# Substitutions in a nanobody designed against CorA

The target was the magnesium and cobalt transport protein CorA, from Bacteroidota.

Target sequence: MSEENKVLEYDEDDSLKFIQDHLPDDMQGEFSDDEINYIVDLIYEFYEEKGFLDENDDTEIEIDEDELLDFVYKNARKDATKNVIRNFSDEQIEAIVAGELAYCDTLNLFD

Starting nanobody, numbered sequentially along the chain: EVQLVESGGGVVQPGGSLRLSCAASGFTFSRRSMSWVRQAPGKGPEWVSAIGFRSGLKYYADSVKGRFTISRDNSKNTLYLQMNSLRPEDTALYYCAKDRFGDELSPSSISSQGTLVTVSS

Here is the predicted structure of the unmutated complex.
């Protein structure tokens, strides 16, 4: 399956609600919408860096979840040193990333 | 290829205003966080501001908070920096970057381009 997200089916507000709803119980209410959106921004920066968003590239692309998580960990940790972004634990990052990936999986189920 | 072209710099008096623009091409602008970085004469780069792509996550260095406003227009692939209440210490060469905090100043054009802002009394 290509990493083309159908623009008409992906909805930023639905993704955000899905992620918040699917966080582990002990993380419910822990993150503002802006904090979730920040982590999602990192996911899509990874996708752009890998060329996954290039509409002119016919190459089949699979997401390496370990590589994605490593990218997000590194950038979130680096950004936190700037004192403009909160710290996220590795477990918190994993939960948010898993939520976004799961949201994208539901879109395939409803096509 | 990635291209970032800054414009809008100039000479202004303290208290004045300028609006900088950054025209972007060669990447999916609407899906990238962008930033402004400045470099004063004889100094290292200083991060100024960043904006996320999900239309509103804006970040500012303490030195510019309340005076500068970052924005973007995804339909025009253009990043903006509105600079108000300018001070002599804002004098610098201003660059945009395809990066949240400008940790790697990307020389998509490797020239010393950027747009020069001079605030002089």
């Amino acid at each position: 399956m290509s990493e083309e997200n159908k623009v008409l089916e992906y909805d930023e507000d639905d993704s955000l609600k899905f992620i918040q709803d699917h966080l582990p119980d002990d993380m419910q209410g822990e993150f503002s919408d802006d904090e979730i959106n920040y982590i999602v921004d990192l996911i899509y920066e990874f996708y752009e860096e890998k060329g996954f968003l290039d509409e002119n590239d016919d190459t089949e692309i699979e997401i390496d979840e370990d590589e994605l998580l490593d990218f997000v960990y590194k950038n979130a940790r680096k950004d936190a040193t700037k004192n403009v972004i909160r710290n996220f634990s590795d477990e918190q990052i994993e939960a948010i990333v898993a939520g976004e990936l799961a949201y994208c999986d539901t879109l395939n189920l409803f096509d | 290829e990635v291209q970032l072209v800054e414009s809008g710099g100039g000479v202004v008096q303290p208290g004045g205003s300028l609006r900088l623009s950054c025209a972007a091409s060669g990447f999916t602008f609407s899906r990238r966080s962008m930033s402004w970085v400045r470099q004063a004469p004889g100094k290292g780069p200083e991060w100024v501001s960043a904006i996320g792509f999900r239309s509103g996550l804006k970040y500012y260095a303490d030195s510019v908070k309340g005076r500068f406003t970052i924005s973007r227009d995804n339909s025009k692939n253009t990043l903006y920096l509105q600079m108000n209440s300018l001070r002599p210490e804002d004098t610098a060469l201003y660059y945009c970057a395809k990066d949240r905090f400008g940790d790697e100043l990307s020389p998509s054009s490797i020239s010393s381009q950027g747009t020069l802002v001079t605030v002089s009394s």

All structures and binding effects described here are model predictions, and none should be taken as an experimental finding.

Design 1. When the binder underwent F53H and R100S, its complex with the target was predicted to form less readily. In the starting nanobody, the first parent, F53 lay against target D41 and Y44, while R100 formed salt bridges with target E45 and D79 and a hydrogen bond with N75. Histidine is more polar than phenylalanine, and serine has neither the reach nor the charge of arginine. Either could have hurt, but the variant could not be placed reliably on the target.

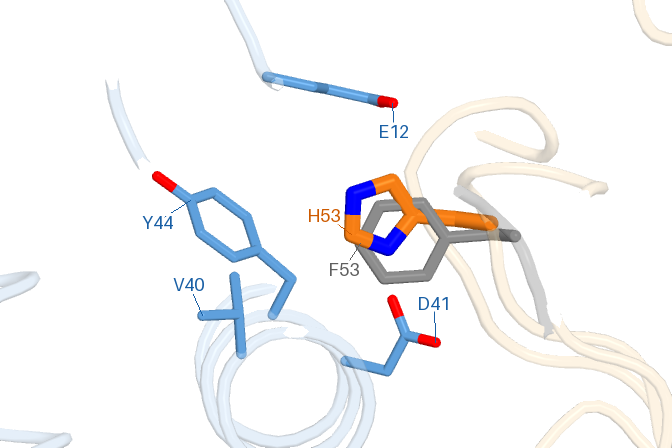
F53H beside target V40, D41 and Y44, with the old side chain in gray, the new one in orange and target residues in blue. Dashes in these pictures mark polar contacts in a single prediction; the description keeps to bonds found in a majority of the models.

Design 2. The S33H and R54Y variant was expected to be about as able to bind as the parent. Binder position 33 only grazed the target with either side chain. At position 54, tyrosine kept the hydrogen bond to target Y10 and the contact with V40, giving up E12 and N37 while reaching Y44. The trade may have been roughly even, and the parent stayed.

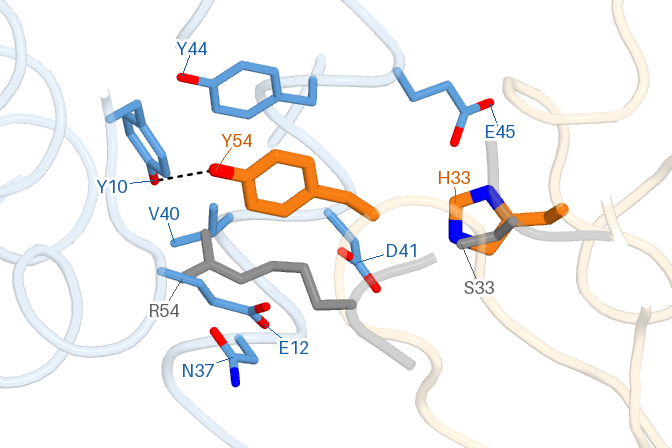
R54Y and S33H with target Y10, E12, N37, V40, D41, Y44 and E45.

Design 3. The thing to know about R54T was that it left the predicted interaction essentially alone. The short threonine lost the arginine's hydrogen bonds to target Y10, N37 and the backbone of E12, and merely brushed the surface. Those bonds apparently added little in this parent, perhaps because exposed polar groups can bond to water instead. The substitution was not kept.

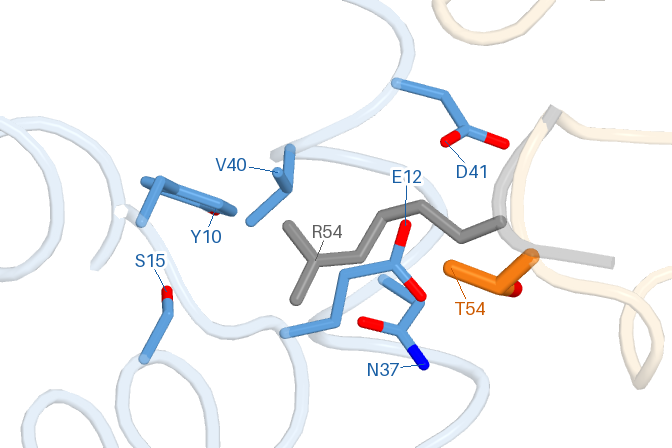
R54T near target Y10, E12, N37 and D41.

Design 4. Carrying Y59R, the nanobody was predicted to be a weaker binder than the parent. Its Y59 had rested on V84 and I85, hydrophobic residues in a target loop. No dependable pose emerged for the variant, but a flexible, charged arginine is plausibly a poor replacement for a ring covering such a greasy patch.

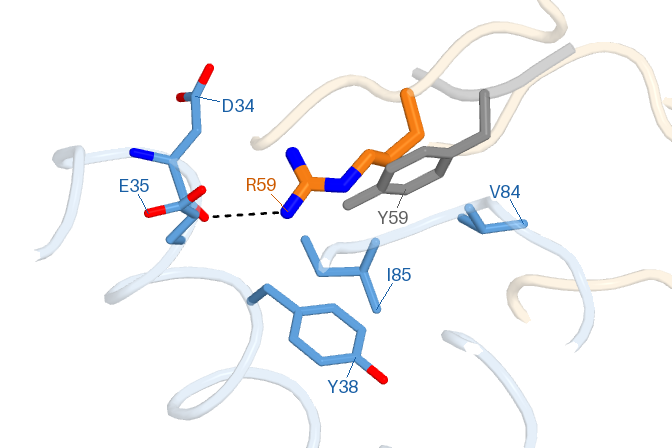
Y59R with target D34, E35, Y38, V84 and I85.

Design 5. Benchmarked against the parent, the F101I and D103A variant ranked lower for predicted binding. Binder F101 had sat against target D79, K82, V84 and I85, while binder D103 paired with target K78 and K82. The substitutions removed an aromatic ring and a negative charge together, and with the variant's position uncertain, their effects could not be separated.

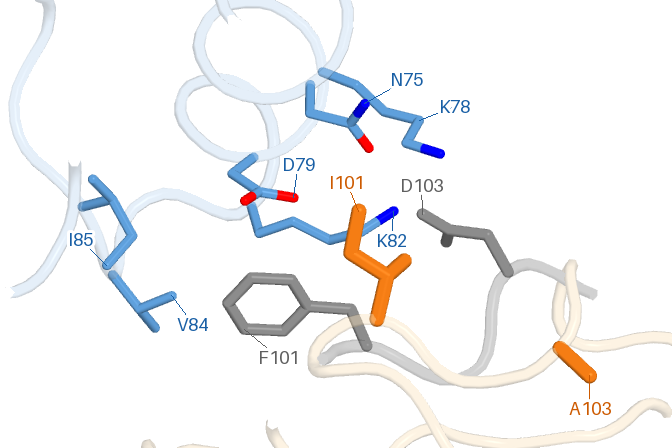
F101I and D103A, laid onto the parent's pose, beside target K78, D79, K82, V84 and I85.

Design 6. When the binder underwent R32T, the modelled complex formed far more readily. Its R32 had made salt bridges with target E48 and E49, whereas threonine made no lasting contact. The gains came elsewhere: binder R31 took up a salt bridge with target E48, and binder R54 settled against target D41 and formed another. The long side chain at 32 may have kept nearby residues from better arrangements, despite its own attractive contacts. This design became the parent.

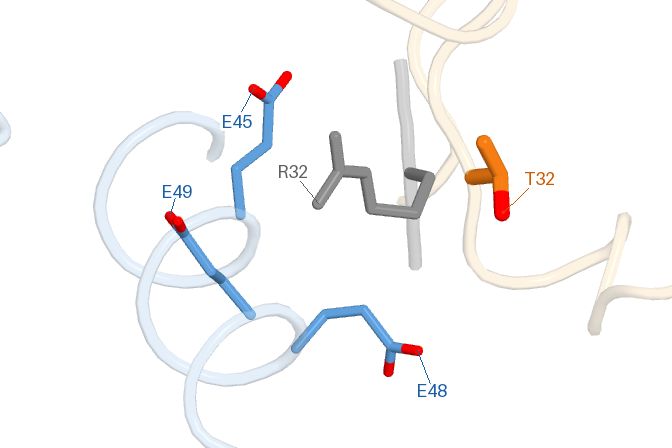
R32T facing target E45, E48 and E49.

Design 7. The F101K variant was predicted to be much less able to bind the target. The phenylalanine's packing against target D79, K82 and V84 gave way to a backbone hydrogen bond with K82. Although lysine might seem a match for D79, this site also presents a positive charge and nonpolar surface, and it probably suited a hydrophobic side chain much better.

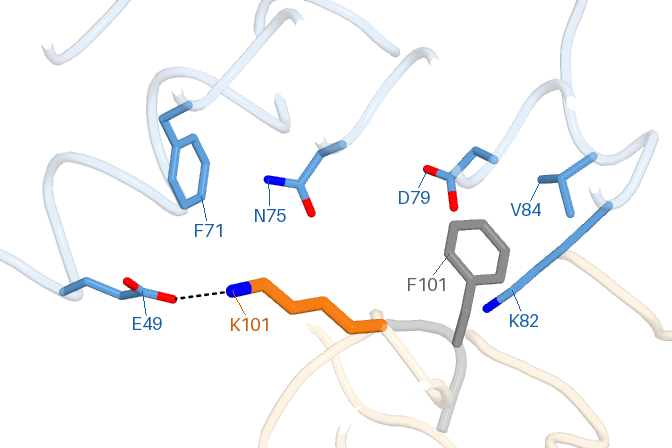
F101K among target N75, D79, K82 and V84.

Design 8. The main point about F53Y with F101L was that the pair weakened the computed interaction. Binder Y53 stayed on target Y44 and hydrogen-bonded to its backbone, but left E45. Binder L101 touched target K78 and D79, no longer reaching K82 or V84, and binder S55 lost its backbone hydrogen bond to target D41. With changes in both loops, neither substitution could be blamed alone.

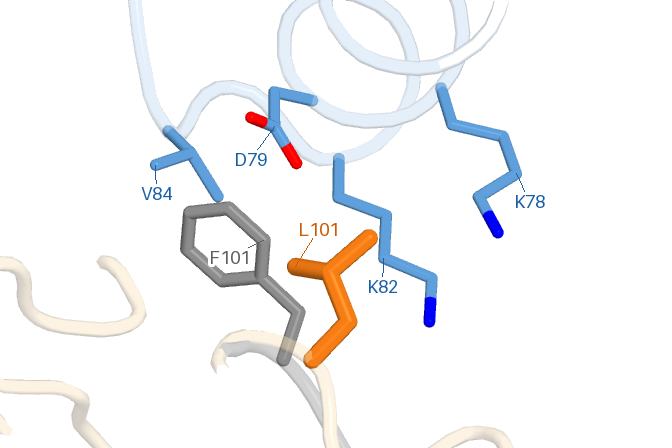
F101L beside target K78, D79, K82 and V84.

Design 9. With S55N, the nanobody was expected to bind more weakly than the parent. Serine had hydrogen-bonded to target D41 through both its backbone and its hydroxyl. Asparagine remained against target N37 but lost those bonds, and the salt bridge from binder R54 to target D41 went too. The small serine seemed to fit a polar network that a slightly larger side chain disturbed.

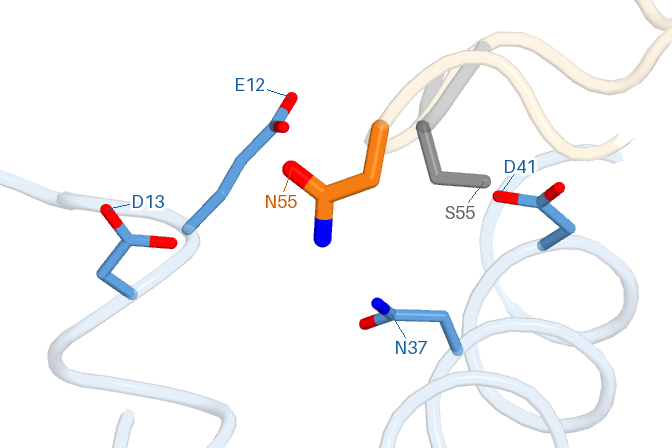
S55N near target E12, D13, N37 and D41.

Design 10. Set against the parent, the R54K variant ranked lower for modelled binding. Lysine touched target Y10 and Y44 but, despite keeping the charge, made neither the hydrogen bond to Y10 nor the salt bridge to D41. Arginine's broad, flat tip can serve several partners at once. Its bridge to target D41 had appeared only with R32T, which may explain why replacing it was tolerated in designs 2 and 3 but costly here.

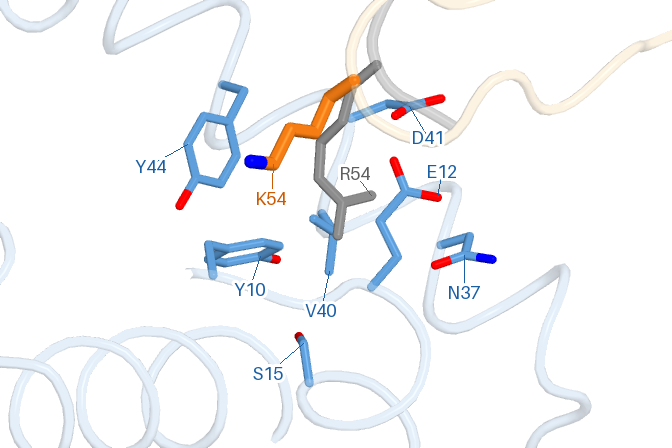
R54K with target Y10, E12, V40, D41 and Y44.

Design 11. After D103Q, the complex was predicted to form about as readily as before. Glutamine stayed against target K78 and lost the salt bridge to K82, while binder R100 gained contact with target L42. That salt bridge appeared to be dispensable, but removing it brought no advantage, so the parent kept D103.

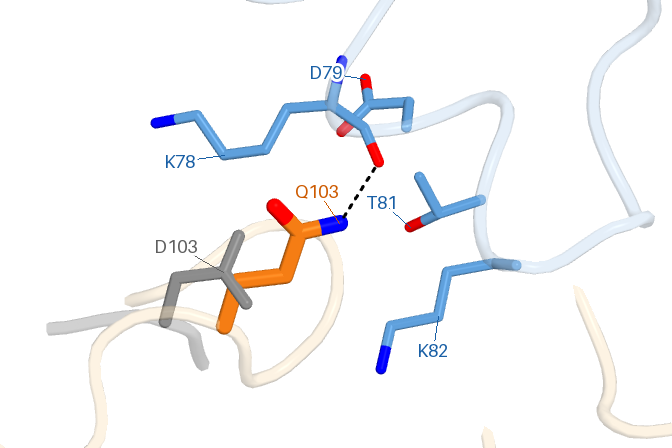
D103Q beside target K78, D79, T81 and K82.

Design 12. Together, L57F and F101S were expected to leave the nanobody far less able to bind. Its L57 had fitted against D34, N37 and Y38 on a target helix, and its F101 had covered target D79, K82 and V84. A ring at 57 might have crowded the helix, and serine at 101 might have left a gap, but there was no trustworthy pose against which to check either idea.

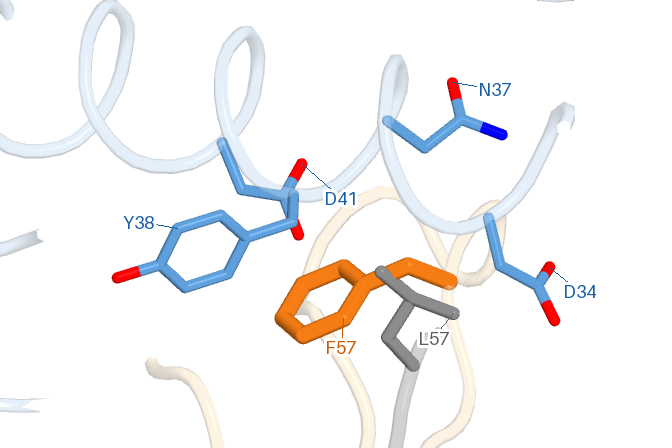
L57F alongside target D34, N37, Y38 and D41.

Design 13. The thing to know about R31K with K58T was that the predicted interaction hardly changed. Binder K31 still touched target E48, though without the arginine's salt bridge or its contact with target L53. Binder position 58 had no persistent contact before or after. This suggested some latitude at both positions, and neither substitution was adopted from this design.

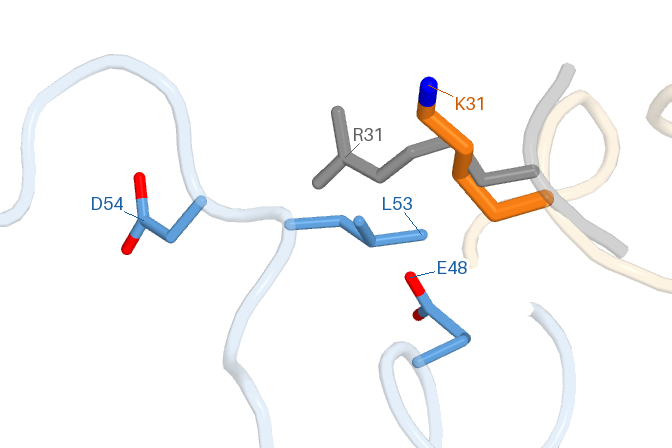
R31K near target E48, L53 and D54.

Design 14. Carrying R31Y and F101L, the nanobody was modelled as a much weaker binder than the parent. Its Y31 kept target L53 but lost E48, and its L101 again failed to reach target V84. Binder R54 also moved, leaving target D41 and Y44 for hydrogen bonds with S15 and the backbone of E12. The large drop may have reflected these losses combined.

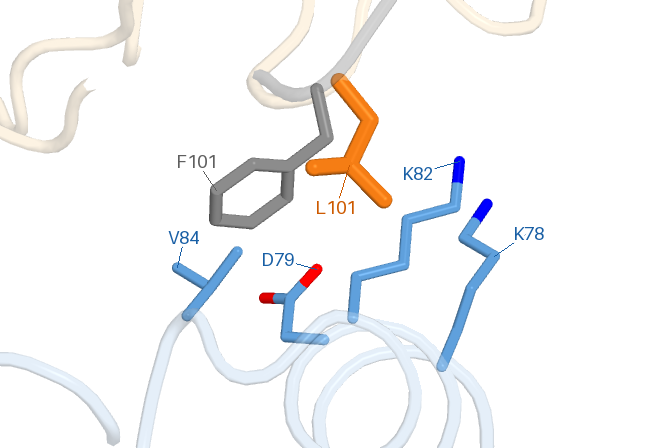
F101L with target K78, D79, K82 and V84.

Design 15. Benchmarked against the parent, the D103F variant ranked about equally for predicted binding. The ring lay along target K78, D79 and K82, and that packing may have offset the lost salt bridge to K82. With acidic, neutral polar and aromatic side chains faring alike, binder position 103 looked permissive. The parent was retained.

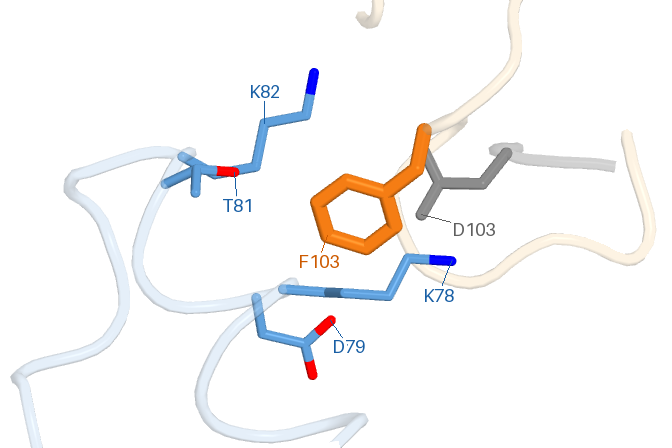
D103F next to target K78, D79, T81 and K82.

Design 16. When the binder took on R31I and L57Y, its complex was predicted to form far less readily. Isoleucine still touched target E48 and L53 but could not form a salt bridge, and tyrosine exchanged contact with target N37 for D41. Binder F53 shifted from target E45 toward D41, while binder R54 lost its bridge to D41 and its contact with Y44. Crowding around target D41 was a plausible cause, although neither substitution was tested alone.

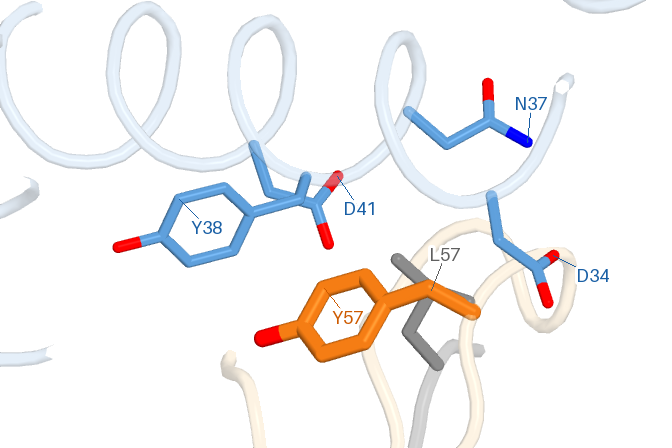
L57Y beside target D34, N37, Y38 and D41.

Design 17. The R100S variant was expected to be far less able to bind the target. Arginine had linked target E45 and D79 through salt bridges and hydrogen-bonded to N75, whereas serine scarcely reached E45. The nanobody shifted, its R31 losing the bridge to target E48 and its F101 slipping off target K82 and V84. R100 therefore seemed to act as an anchor that held other contacts in place.

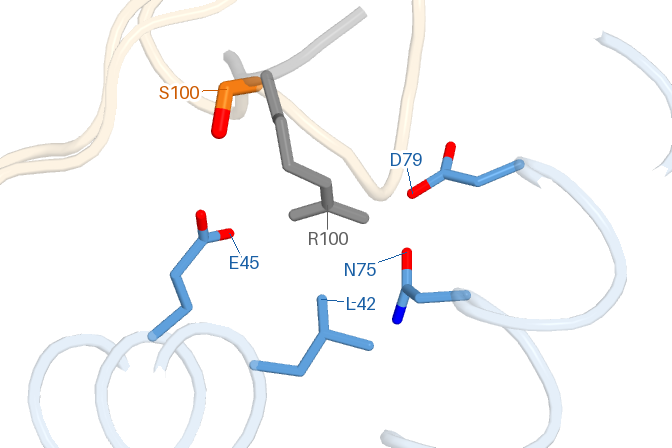
R100S among target L42, E45, N75 and D79.

Design 18. The main point about G52L with K58T was that the pair greatly strengthened the predicted interaction. Where glycine had made no stable contact, binder L52 lay against target Y38 and D41. Binder R54 added a backbone hydrogen bond to target D41, and binder R100 reached target L42, though it also neared the positive K78. Binder T58 made no lasting contact, so leucine filling unused space was the likelier explanation, but G52L was never tested alone. Both substitutions passed into the new parent.

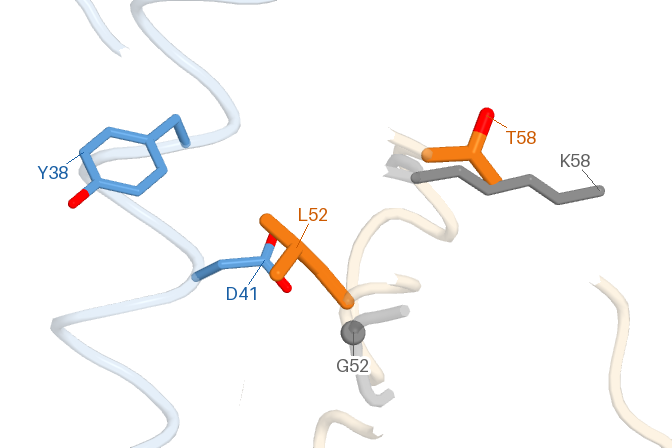
G52L and K58T with target Y38 and D41.

Design 19. Carrying F101M, the nanobody was predicted to bind much like the parent. Methionine kept contact with target D79 and K82 but not V84 or I85, while binder W47 gained contact with target K82. A long, unbranched hydrophobic side chain could apparently stand in for the ring in this parent, so losing target V84 could not by itself explain every result at this position. The parent kept F101.

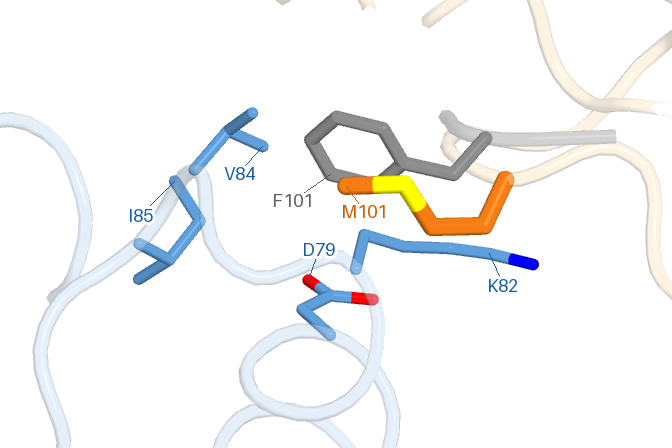
F101M beside target D79, K82, V84 and I85.

The best overall was design 18, which carried R32T, G52L and K58T. It ranked far above the starting nanobody for predicted binding, and its interface was modelled with confidence.

Final sequence: EVQLVESGGGVVQPGGSLRLSCAASGFTFSRTSMSWVRQAPGKGPEWVSAILFRSGLTYYADSVKGRFTISRDNSKNTLYLQMNSLRPEDTALYYCAKDRFGDELSPSSISSQGTLVTVSS

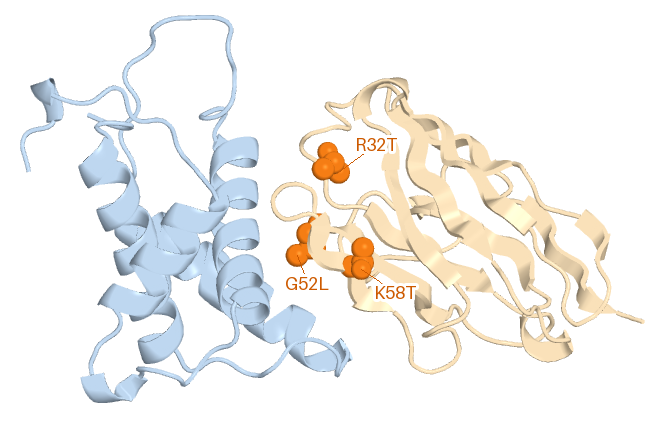
The final complex, with the target in pale blue, the binder in pale orange and the side chains of R32T, G52L and K58T as orange spheres.

Against this largely acidic surface, the predictions favored well-placed arginines: binder R100 between target E45 and D79, and binder R54 on target D41, supported by the small hydroxyl side chain of binder S55. Around them they favored hydrophobic packing, with binder L52 and L57 at target Y38, binder F53 on target Y44, and binder Y59 on target V84 and I85. Binder position 101 did best with phenylalanine or methionine. Position 32 did far better with threonine than arginine, position 103 was tolerant, and a positive residue at 31 near target E48 looked safest, though only paired substitutions supported that.

The predictions argued against shortening binder R100, putting positive charges at binder positions 59 or 101, and disturbing the network around target D41, even by swapping arginine for lysine. They also cautioned against keeping a residue only for its salt bridges, since what its neighbours gained without it could matter more.